Fitting a nanobody to an Effusibacillus iron-sulfur protein

How does a binder grip a surface where charged and greasy groups lie side by side? This site, on a 2Fe-2S iron-sulfur cluster-binding protein from Effusibacillus, combines an acidic helix, strands bearing both kinds of charge, and a loop rich in nonpolar side chains. A partner has to cover the nonpolar patches without stranding polar groups that would otherwise be in water.

The target sequence, which may be one domain of the protein: MKKSKVRIMPHNKSVEVRTGTMFLTAAILARVPLQHRCGGKGSCGTCKARIDSQFPLSSLTRWEERLLSQEEIGDGFRLSCQCRVTGESTLTVPESPLQRIVKQHLKPQ

The starting nanobody: QVQLQESGGGLVQPGGSLRLSCAASGTGFYLKAMGWYRQAPGKERELVASIYSKGRTNYAESVEGRFTISRDNVKNTLYLQMNSLKPEDTAMYYCRDRYSESWGQGTQVTVSS

Predicted starting complex, target first:
Amino acid sequence: MKKSKVRIMPHNKSVEVRTGTMFLTAAILARVPLQHRCGGKGSCGTCKARIDSQFPLSSLTRWEERLLSQEEIGDGFRLSCQCRVTGESTLTVPESPLQRIVKQHLKPQ
Amino acid sequence: QVQLQESGGGLVQPGGSLRLSCAASGTGFYLKAMGWYRQAPGKERELVASIYSKGRTNYAESVEGRFTISRDNVKNTLYLQMNSLKPEDTAMYYCRDRYSESWGQGTQVTVSS
Repeated sequence: MKKSKVRIMPHNKSVEVRTGTMFLTAAILARVPLQHRCGGKGSCGTCKARIDSQFPLSSLTRWEERLLSQEEIGDGFRLSCQCRVTGESTLTVPESPLQRIVKQHLKPQ
Repeated sequence: QVQLQESGGGLVQPGGSLRLSCAASGTGFYLKAMGWYRQAPGKERELVASIYSKGRTNYAESVEGRFTISRDNVKNTLYLQMNSLKPEDTAMYYCRDRYSESWGQGTQVTVSS
């Protein structure tokens, strides 16, 4: 059974998962917050993240083509629930507003 | 339709240099995330380097510091400058839009005494 290391940034956490595991699942296993309002079905677009991999990534899904702009796609964003781990990879998640507030003390408007 | 043509491979001695080129035809090259991949006999195809539409680059650890990916959006061409070549760099090299199903025919790089 082949496992691959997924580094999750900016949190600098790593997990090993089976090849074929969704990147969203890797983030959940690493306990890194990543929105997935639709439960990983691809229909909501909230699981956006940058994905870099040592191996070819799966082709864009129809959900990704509809929910990501060409600029986002060209800058390396995928839906983490639509892209599977194929080898050593880095998943870069956006920092949530709540995480920023917690780190810098609560000063919301 | 994107059509890709790799060139620039060849036989070199260890420590030598090569520059690979990938000519892209079609529209929208400047918007695409592009990558160089390689496949050695008996191994899986792996990413060597990628360059995103805004210029951010990423390299496989095994080539970092020796290889440089670049793009020319006027000429619709992707480049890979390969310095300090080693026998383990021997492979068929492919360029690709990182997310399409298209592959070029590849260009062979052989590093041997």

The structures here are computed, and every statement about binding is a prediction drawn from a modelled interface, with nothing measured. Residues are numbered sequentially along each chain, without an antibody numbering scheme.

At the start, the binder's CDR1 and CDR2 loops meet the target's helix around Gln70 to Asp75, its CDR3 reaches the target's Ser59, Leu60, Ile73 and Arg78, and its framework lies against the target's Gln54 to Pro56. Each candidate is made from, and compared with, the best design so far, called the parent sequence.

1. Q: What does E101S, in CDR3, do? A: It is predicted to boost binding. The binder's Glu101 rests against the target's loop residue Ser59, whereas the shorter serine only grazes it. Since contact shrinks, the benefit may come from removing a carboxylate that has no salt-bridge partner and is costly to shield from water. Ser101 joins the parent sequence.

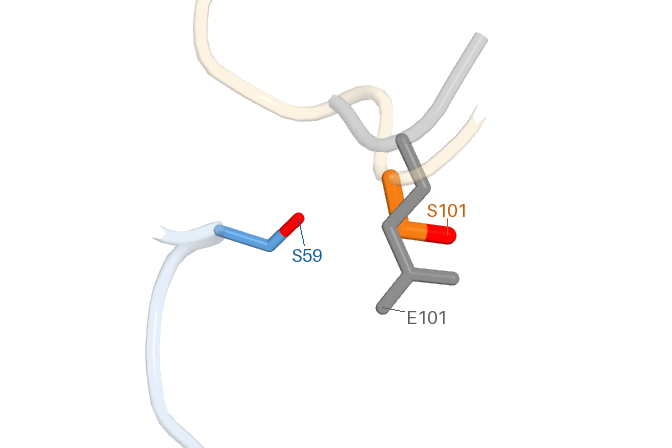
E101S beside the target's Ser59, with the old side chain in gray, the new one in orange and target residues in blue. In every panel, a dashed line is a polar contact in that particular model; the text counts only contacts that most of the models share.

2. Q: How does K32L+R98Y, spanning CDR1 and CDR3, fare? A: The pair is predicted to diminish binding sharply. The binder's Lys32 brushes the target's Gly74, while Leu32 settles against the target's Gln70. Binder Arg98, which forms a salt bridge with the target's Asp52 in the starting design, only skims the target's Ile51, Leu57 and Leu60 in this parent, and Tyr98 finds no lasting contact. Elsewhere, binder Tyr30 gains a hydrogen bond and packing with target Gln70, and binder Arg56 pairs with target Asp75. These gains do not explain the decline, and neither edit can be singled out. Both are dropped.

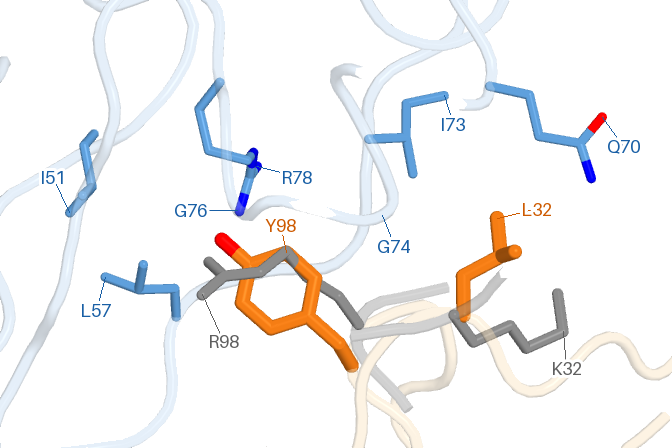
K32L+R98Y, shown with the target's Ile51, Leu57, Gln70 and Gly74 among the nearby residues.

3. Q: What happens with R98L? A: Predicted binding gets a boost. Leu98 keeps just a light touch on the target's Leu57, but its binder neighbor Tyr99 gains a backbone hydrogen bond to the target's Ser59. A plausible reading is that a moderately sized nonpolar side chain suits these greasy surroundings better than a long charged one and lets CDR3 settle. The bulkier, polar-tipped tyrosine may not fit the same way, though its partner edit clouds that comparison. Leu98 is carried forward.

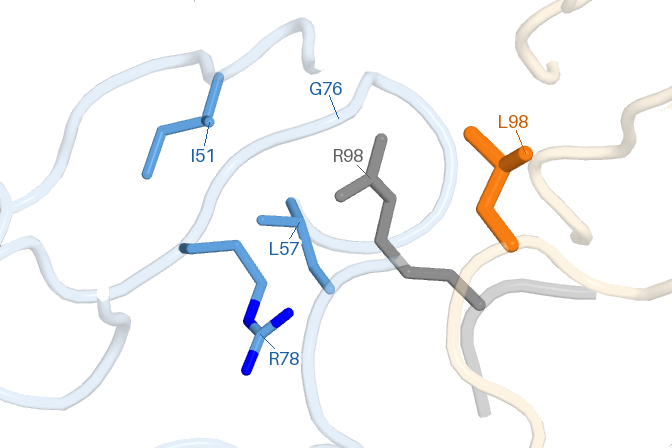
R98L with the target's Ile51, Leu57, Gly76 and Arg78.

4. Q: What follows from the CDR3 charge reversal R96E? A: Binding is predicted to diminish greatly. The binder's Arg96 lightly touches the target's Pro56 and Leu57, and Glu96 holds no steady contact. The effects spread: binder Glu44, Asn58 and Trp103 lose their packing on target Phe55, Asp52 and Pro56, respectively, and binder Glu61 comes near the like-charged target Glu88. Arg96 may therefore help position the surrounding surface despite its small direct contact. The parent sequence keeps it.

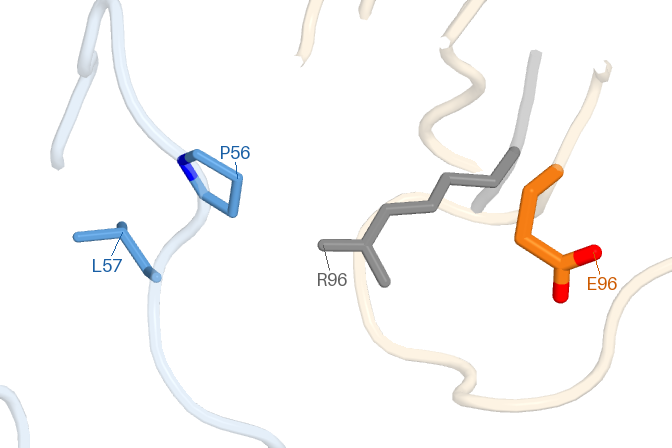
R96E next to the target's Pro56 and Leu57.

5. Q: What comes of Y52H+S53K, two neighboring edits in CDR2? A: Together they are predicted to diminish binding severely. In the parent, the binder's Tyr52 hydrogen-bonds to the target's Asp52 and lies over target Gly74, Asp75 and Gly76. Binder Ser53 sits against that same Gly74 and hydrogen-bonds to its backbone, including a bond from backbone to backbone. The candidate yields no reliable docked arrangement, so its new contacts cannot be described. Histidine may be too short to stand in for tyrosine, but lysine could also contribute. Neither stays.

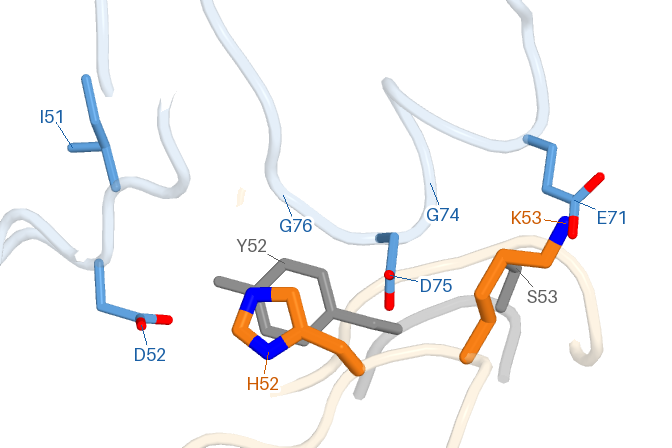
Y52H+S53K near the target's Asp52, Glu71, Gly74, Asp75 and Gly76.

6. Q: How does L31R, in CDR1, compare? A: It is predicted to leave binding about the same. The binder's Leu31 leans on Gln70 of the target's helix, and Arg31 does likewise. Arginine's hydrocarbon stem can presumably supply similar packing, while its charge finds no salt bridge. Leu31 remains.

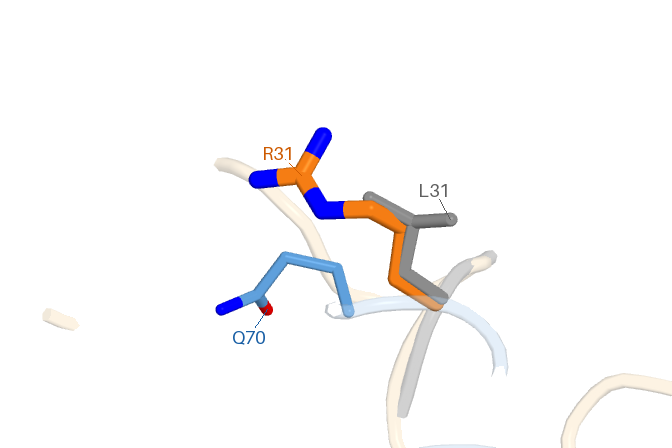
L31R beside the target's Gln70.

7. Q: What is the effect of K32Q+Y52W, in CDR1 and CDR2? A: The prediction is steeply diminished binding. The edits replace binder Lys32, with its faint contact to target Gly74, and binder Tyr52, with its hydrogen bond to target Asp52 and its cover over the end of the helix. No trustworthy placement emerges for the new complex. Each position has now been changed in two candidates with large losses, always alongside another edit, so the cause remains open. The parent sequence stands.

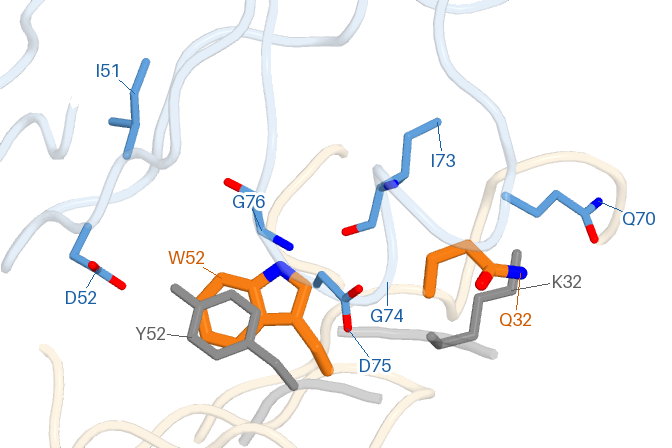
K32Q+Y52W with nearby target residues including Asp52, Gln70, Gly74, Asp75 and Gly76.

8. Q: Does S53T, in CDR2, make a difference? A: Predicted binding is essentially unchanged. Thr53 reproduces the binder serine's packing on the target's Gly74 and both hydrogen bonds to that residue's backbone. Threonine keeps the hydroxyl and adds a methyl group, which appears to be accommodated without finding anything new to touch. Ser53 is retained.

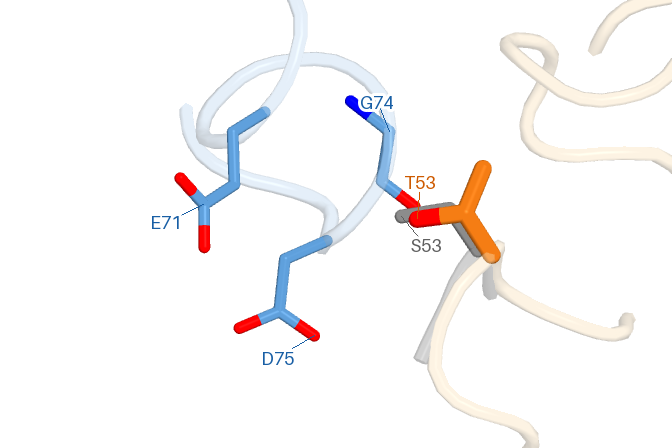
S53T facing the target's Glu71, Gly74 and Asp75.

9. Q: How does the CDR2 pair Y52W+K54R turn out? A: It is predicted to diminish binding. Binder Trp52 keeps the hydrogen bond to target Asp52 and the packing on target Asp75 and Gly76, but trades target Gly74 for Leu57. Binder Arg54 presses on Asp75, which Lys54 only grazes. The whole nanobody shifts: its Leu31 gains target Glu71 and its Leu47 gains target Phe55 and Pro56, while its Tyr37 loses Pro56 and its Glu44 and Glu46 lose Phe55. The larger ring may force this repositioning, although Arg54 cannot be ruled out. Both edits are set aside.

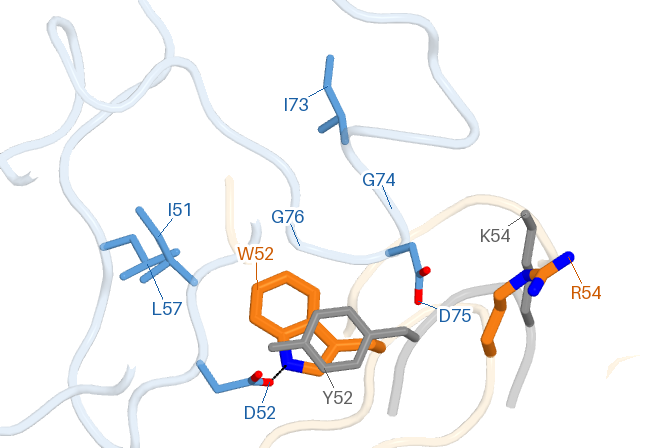
Y52W+K54R among the target's Asp52, Leu57, Gly74, Asp75 and Gly76.

10. Q: What does S53R+S100G, in CDR2 and CDR3, bring? A: Binding is predicted to stay roughly level. Binder Arg53 keeps the backbone-to-backbone bond and packing with target Gly74, adds a salt bridge to target Asp75, and both packs on target Glu71 and hydrogen-bonds to its backbone. Binder Leu31 also reaches Glu71. Binder Gly100 makes a backbone hydrogen bond to target Ser59, which Ser100 only brushes. However, binder Tyr99 loses its own bond to Ser59, and binder Tyr52 and Asn58 lose packing on target Gly74 and Asp52, respectively. The gains and losses may cancel, and the parent sequence is unchanged.

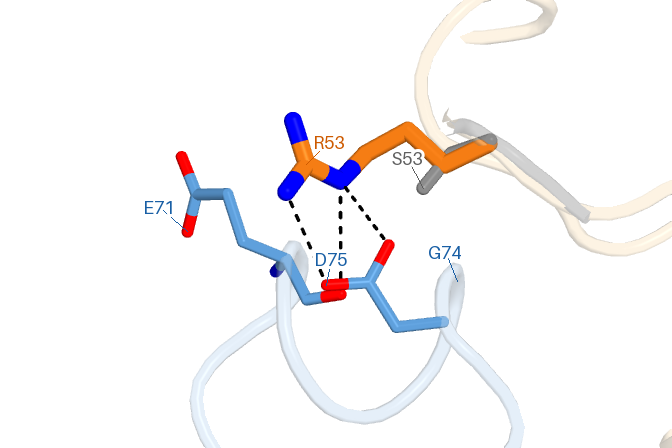
The S53R edit with the target's Glu71, Gly74 and Asp75.

11. Q: What about L31G+S101A, which trims side chains in CDR1 and CDR3? A: Little change in binding is predicted. Where binder Leu31 rests on target Gln70, Gly31 merely skims Gln70 and Gly74. Binder Ala101 touches target Ser59 as lightly as serine does. Unless the two effects offset each other, neither the leucine's bulk nor the serine's hydroxyl contributes much. The edits are not kept.

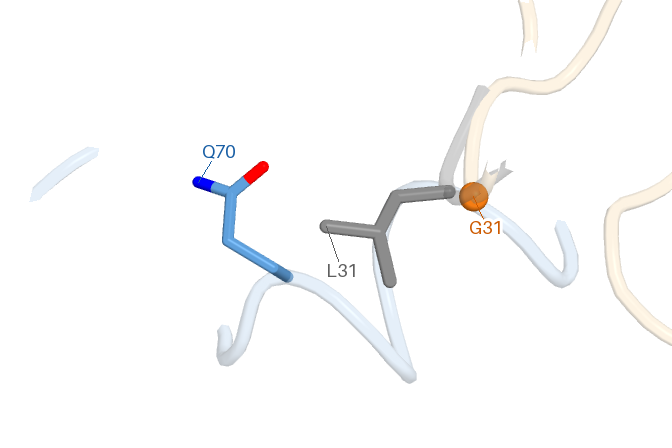
The L31G edit next to the target's Gln70.

12. Q: Where does S101T leave the design? A: Its predicted binding is on a par with the parent's. Binder Thr101, like serine, makes only glancing contact with the target's Ser59. Binder Tyr99 loses its backbone hydrogen bond to Ser59 at no clear cost, which cautions against crediting that bond alone for the effect of R98L. Ser101 stays.

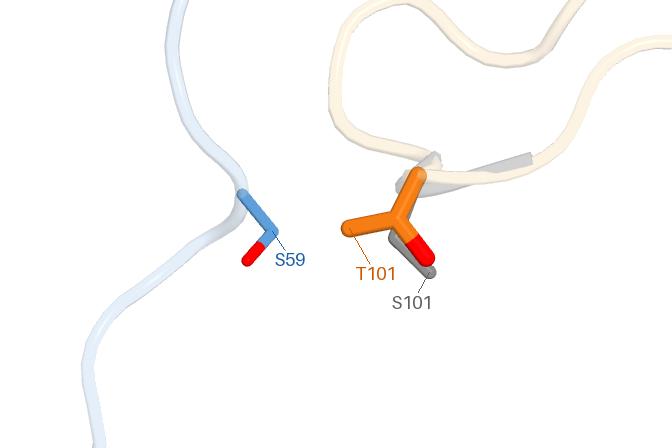
S101T beside the target's Ser59.

13. Q: What results from R96L+Y99L, both in CDR3? A: A large drop in binding is predicted. Binder Leu96 gives up the arginine's light contact with target Pro56 and Leu57. Binder Tyr99 spans the target's Leu60, Ile73 and Arg78 and makes a backbone hydrogen bond with its Ser59, whereas Leu99 keeps only Ile73. Binder Glu46 also loses target Phe55, while binder Leu31 gains target Glu71. Leucine probably cannot cover what the aromatic ring does, but replacing Arg96 alone with glutamate is already costly, so either edit could account for the decline. Neither is adopted.

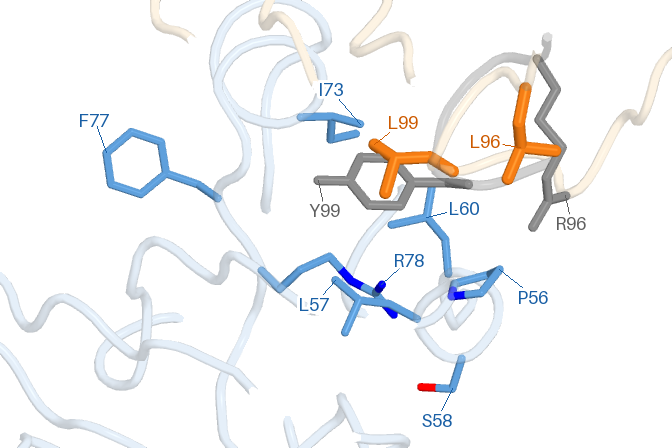
R96L+Y99L with nearby target residues including Pro56, Leu57, Leu60, Ile73 and Arg78.

14. Q: What does an aromatic ring do in S101Y? A: It is predicted to neither boost nor diminish binding appreciably. Binder Tyr101 lies against the target's Ser59, which the serine hardly reaches. A small polar residue offers little surface for a ring to bury, which may be why the added contact earns nothing. The parent sequence keeps Ser101.

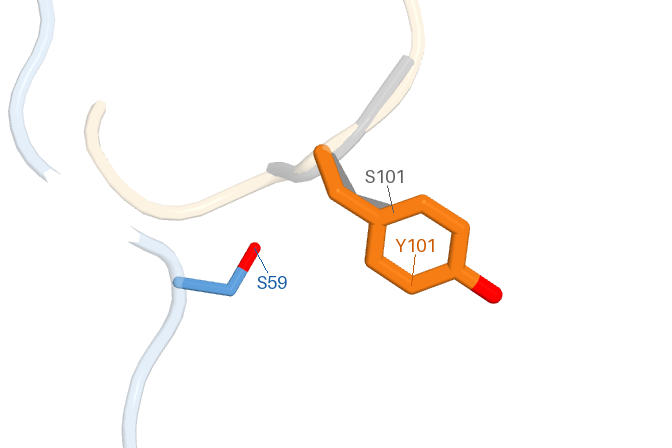
S101Y against the target's Ser59.

15. Q: How does L31G behave alone? A: Binding is predicted to hold about steady. Binder Gly31 again exchanges the leucine's packing on target Gln70 for faint contact with Gln70 and Gly74. With leucine, arginine and glycine all comparable, this side chain appears to carry little of the interface. Leu31 is left in place.

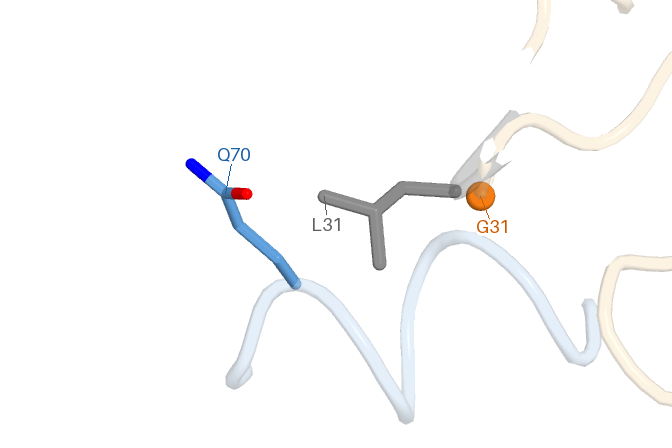
L31G by the target's Gln70.

16. Q: What does S101H change? A: Predicted binding remains much as it is. Binder His101 both packs on the target's Ser59 and hydrogen-bonds to it, in place of serine's slight touch. The new bond may simply replace one with water. Every neutral residue tried here performs similarly, supporting the inference that shedding the glutamate is what counts. Ser101 is retained.

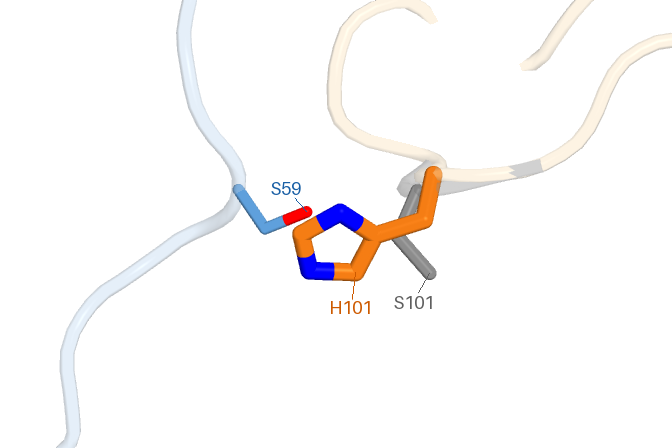
S101H with the target's Ser59.

17. Q: How does M34L+S53R, in CDR1 and CDR2, fare? A: The combination is predicted to boost binding. At binder position 34, neither methionine nor leucine makes steady contact with the target. Binder Arg53 keeps the backbone pairing and packing with target Gly74 and again adds the salt bridge to Asp75, plus packing on Glu71 and a hydrogen bond to its backbone. Binder Leu31 gains Glu71 too. Arginine suits this acidic helix chemically, and here Tyr99 keeps its bond to target Ser59, unlike in candidate 10. Yet S53R is never tested alone, and Leu34 might act through the binder's internal packing, so the credit belongs to the pair. Both are carried forward.

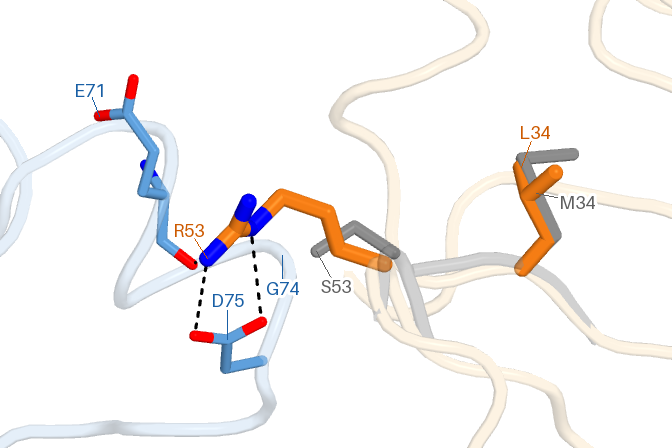
M34L+S53R with the target's Glu71, Gly74 and Asp75.

The best design overall is candidate 17, which carries M34L+S53R+R98L+E101S. It is predicted to bind far better than the starting nanobody, and its interface is modelled with confidence.

Its sequence: QVQLQESGGGLVQPGGSLRLSCAASGTGFYLKALGWYRQAPGKERELVASIYRKGRTNYAESVEGRFTISRDNVKNTLYLQMNSLKPEDTAMYYCRDLYSSSWGQGTQVTVSS

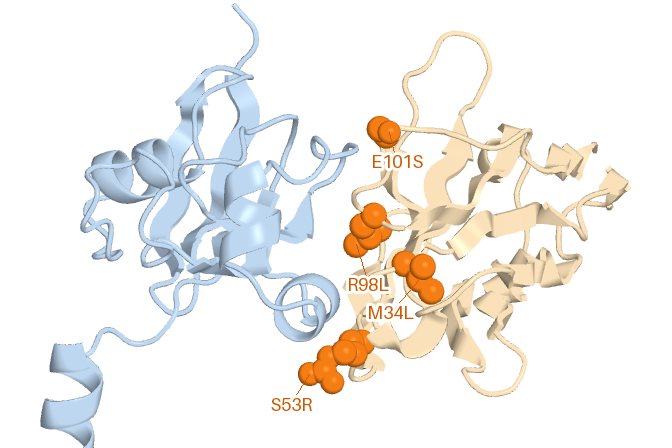
The whole final complex, with the target in pale blue, the binder in pale orange and the side chains that differ from the start as orange spheres.

What does this target want from a binder? At the end of its helix, the predictions favor Tyr52 in the binder, covering target Asp75 and Gly76 and hydrogen-bonding to target Asp52. Binder position 53 pairs its backbone with target Gly74, and arginine there, together with Leu34, is favored and reaches target Glu71 and Asp75. Binder Arg56 adds a salt bridge to target Asp52, though it is never varied.

In CDR3, the predictions favor keeping Arg96, placing a nonpolar leucine at 98, and spreading the aromatic Tyr99 across the target's Leu60, Ile73 and Arg78. The binder's framework residues Tyr37, Glu44, Glu46, Leu47 and Trp103 hold the target's Gln54 to Pro56, and several candidates with diminished predicted binding lose part of that grip. Binder position 31 accepts very different side chains, as does 101 among the neutral ones tried.

The predictions argue against glutamate at binder positions 96 and 101. They also advise caution in replacing Lys32, Tyr52 or Tyr99, although that evidence comes only from paired edits.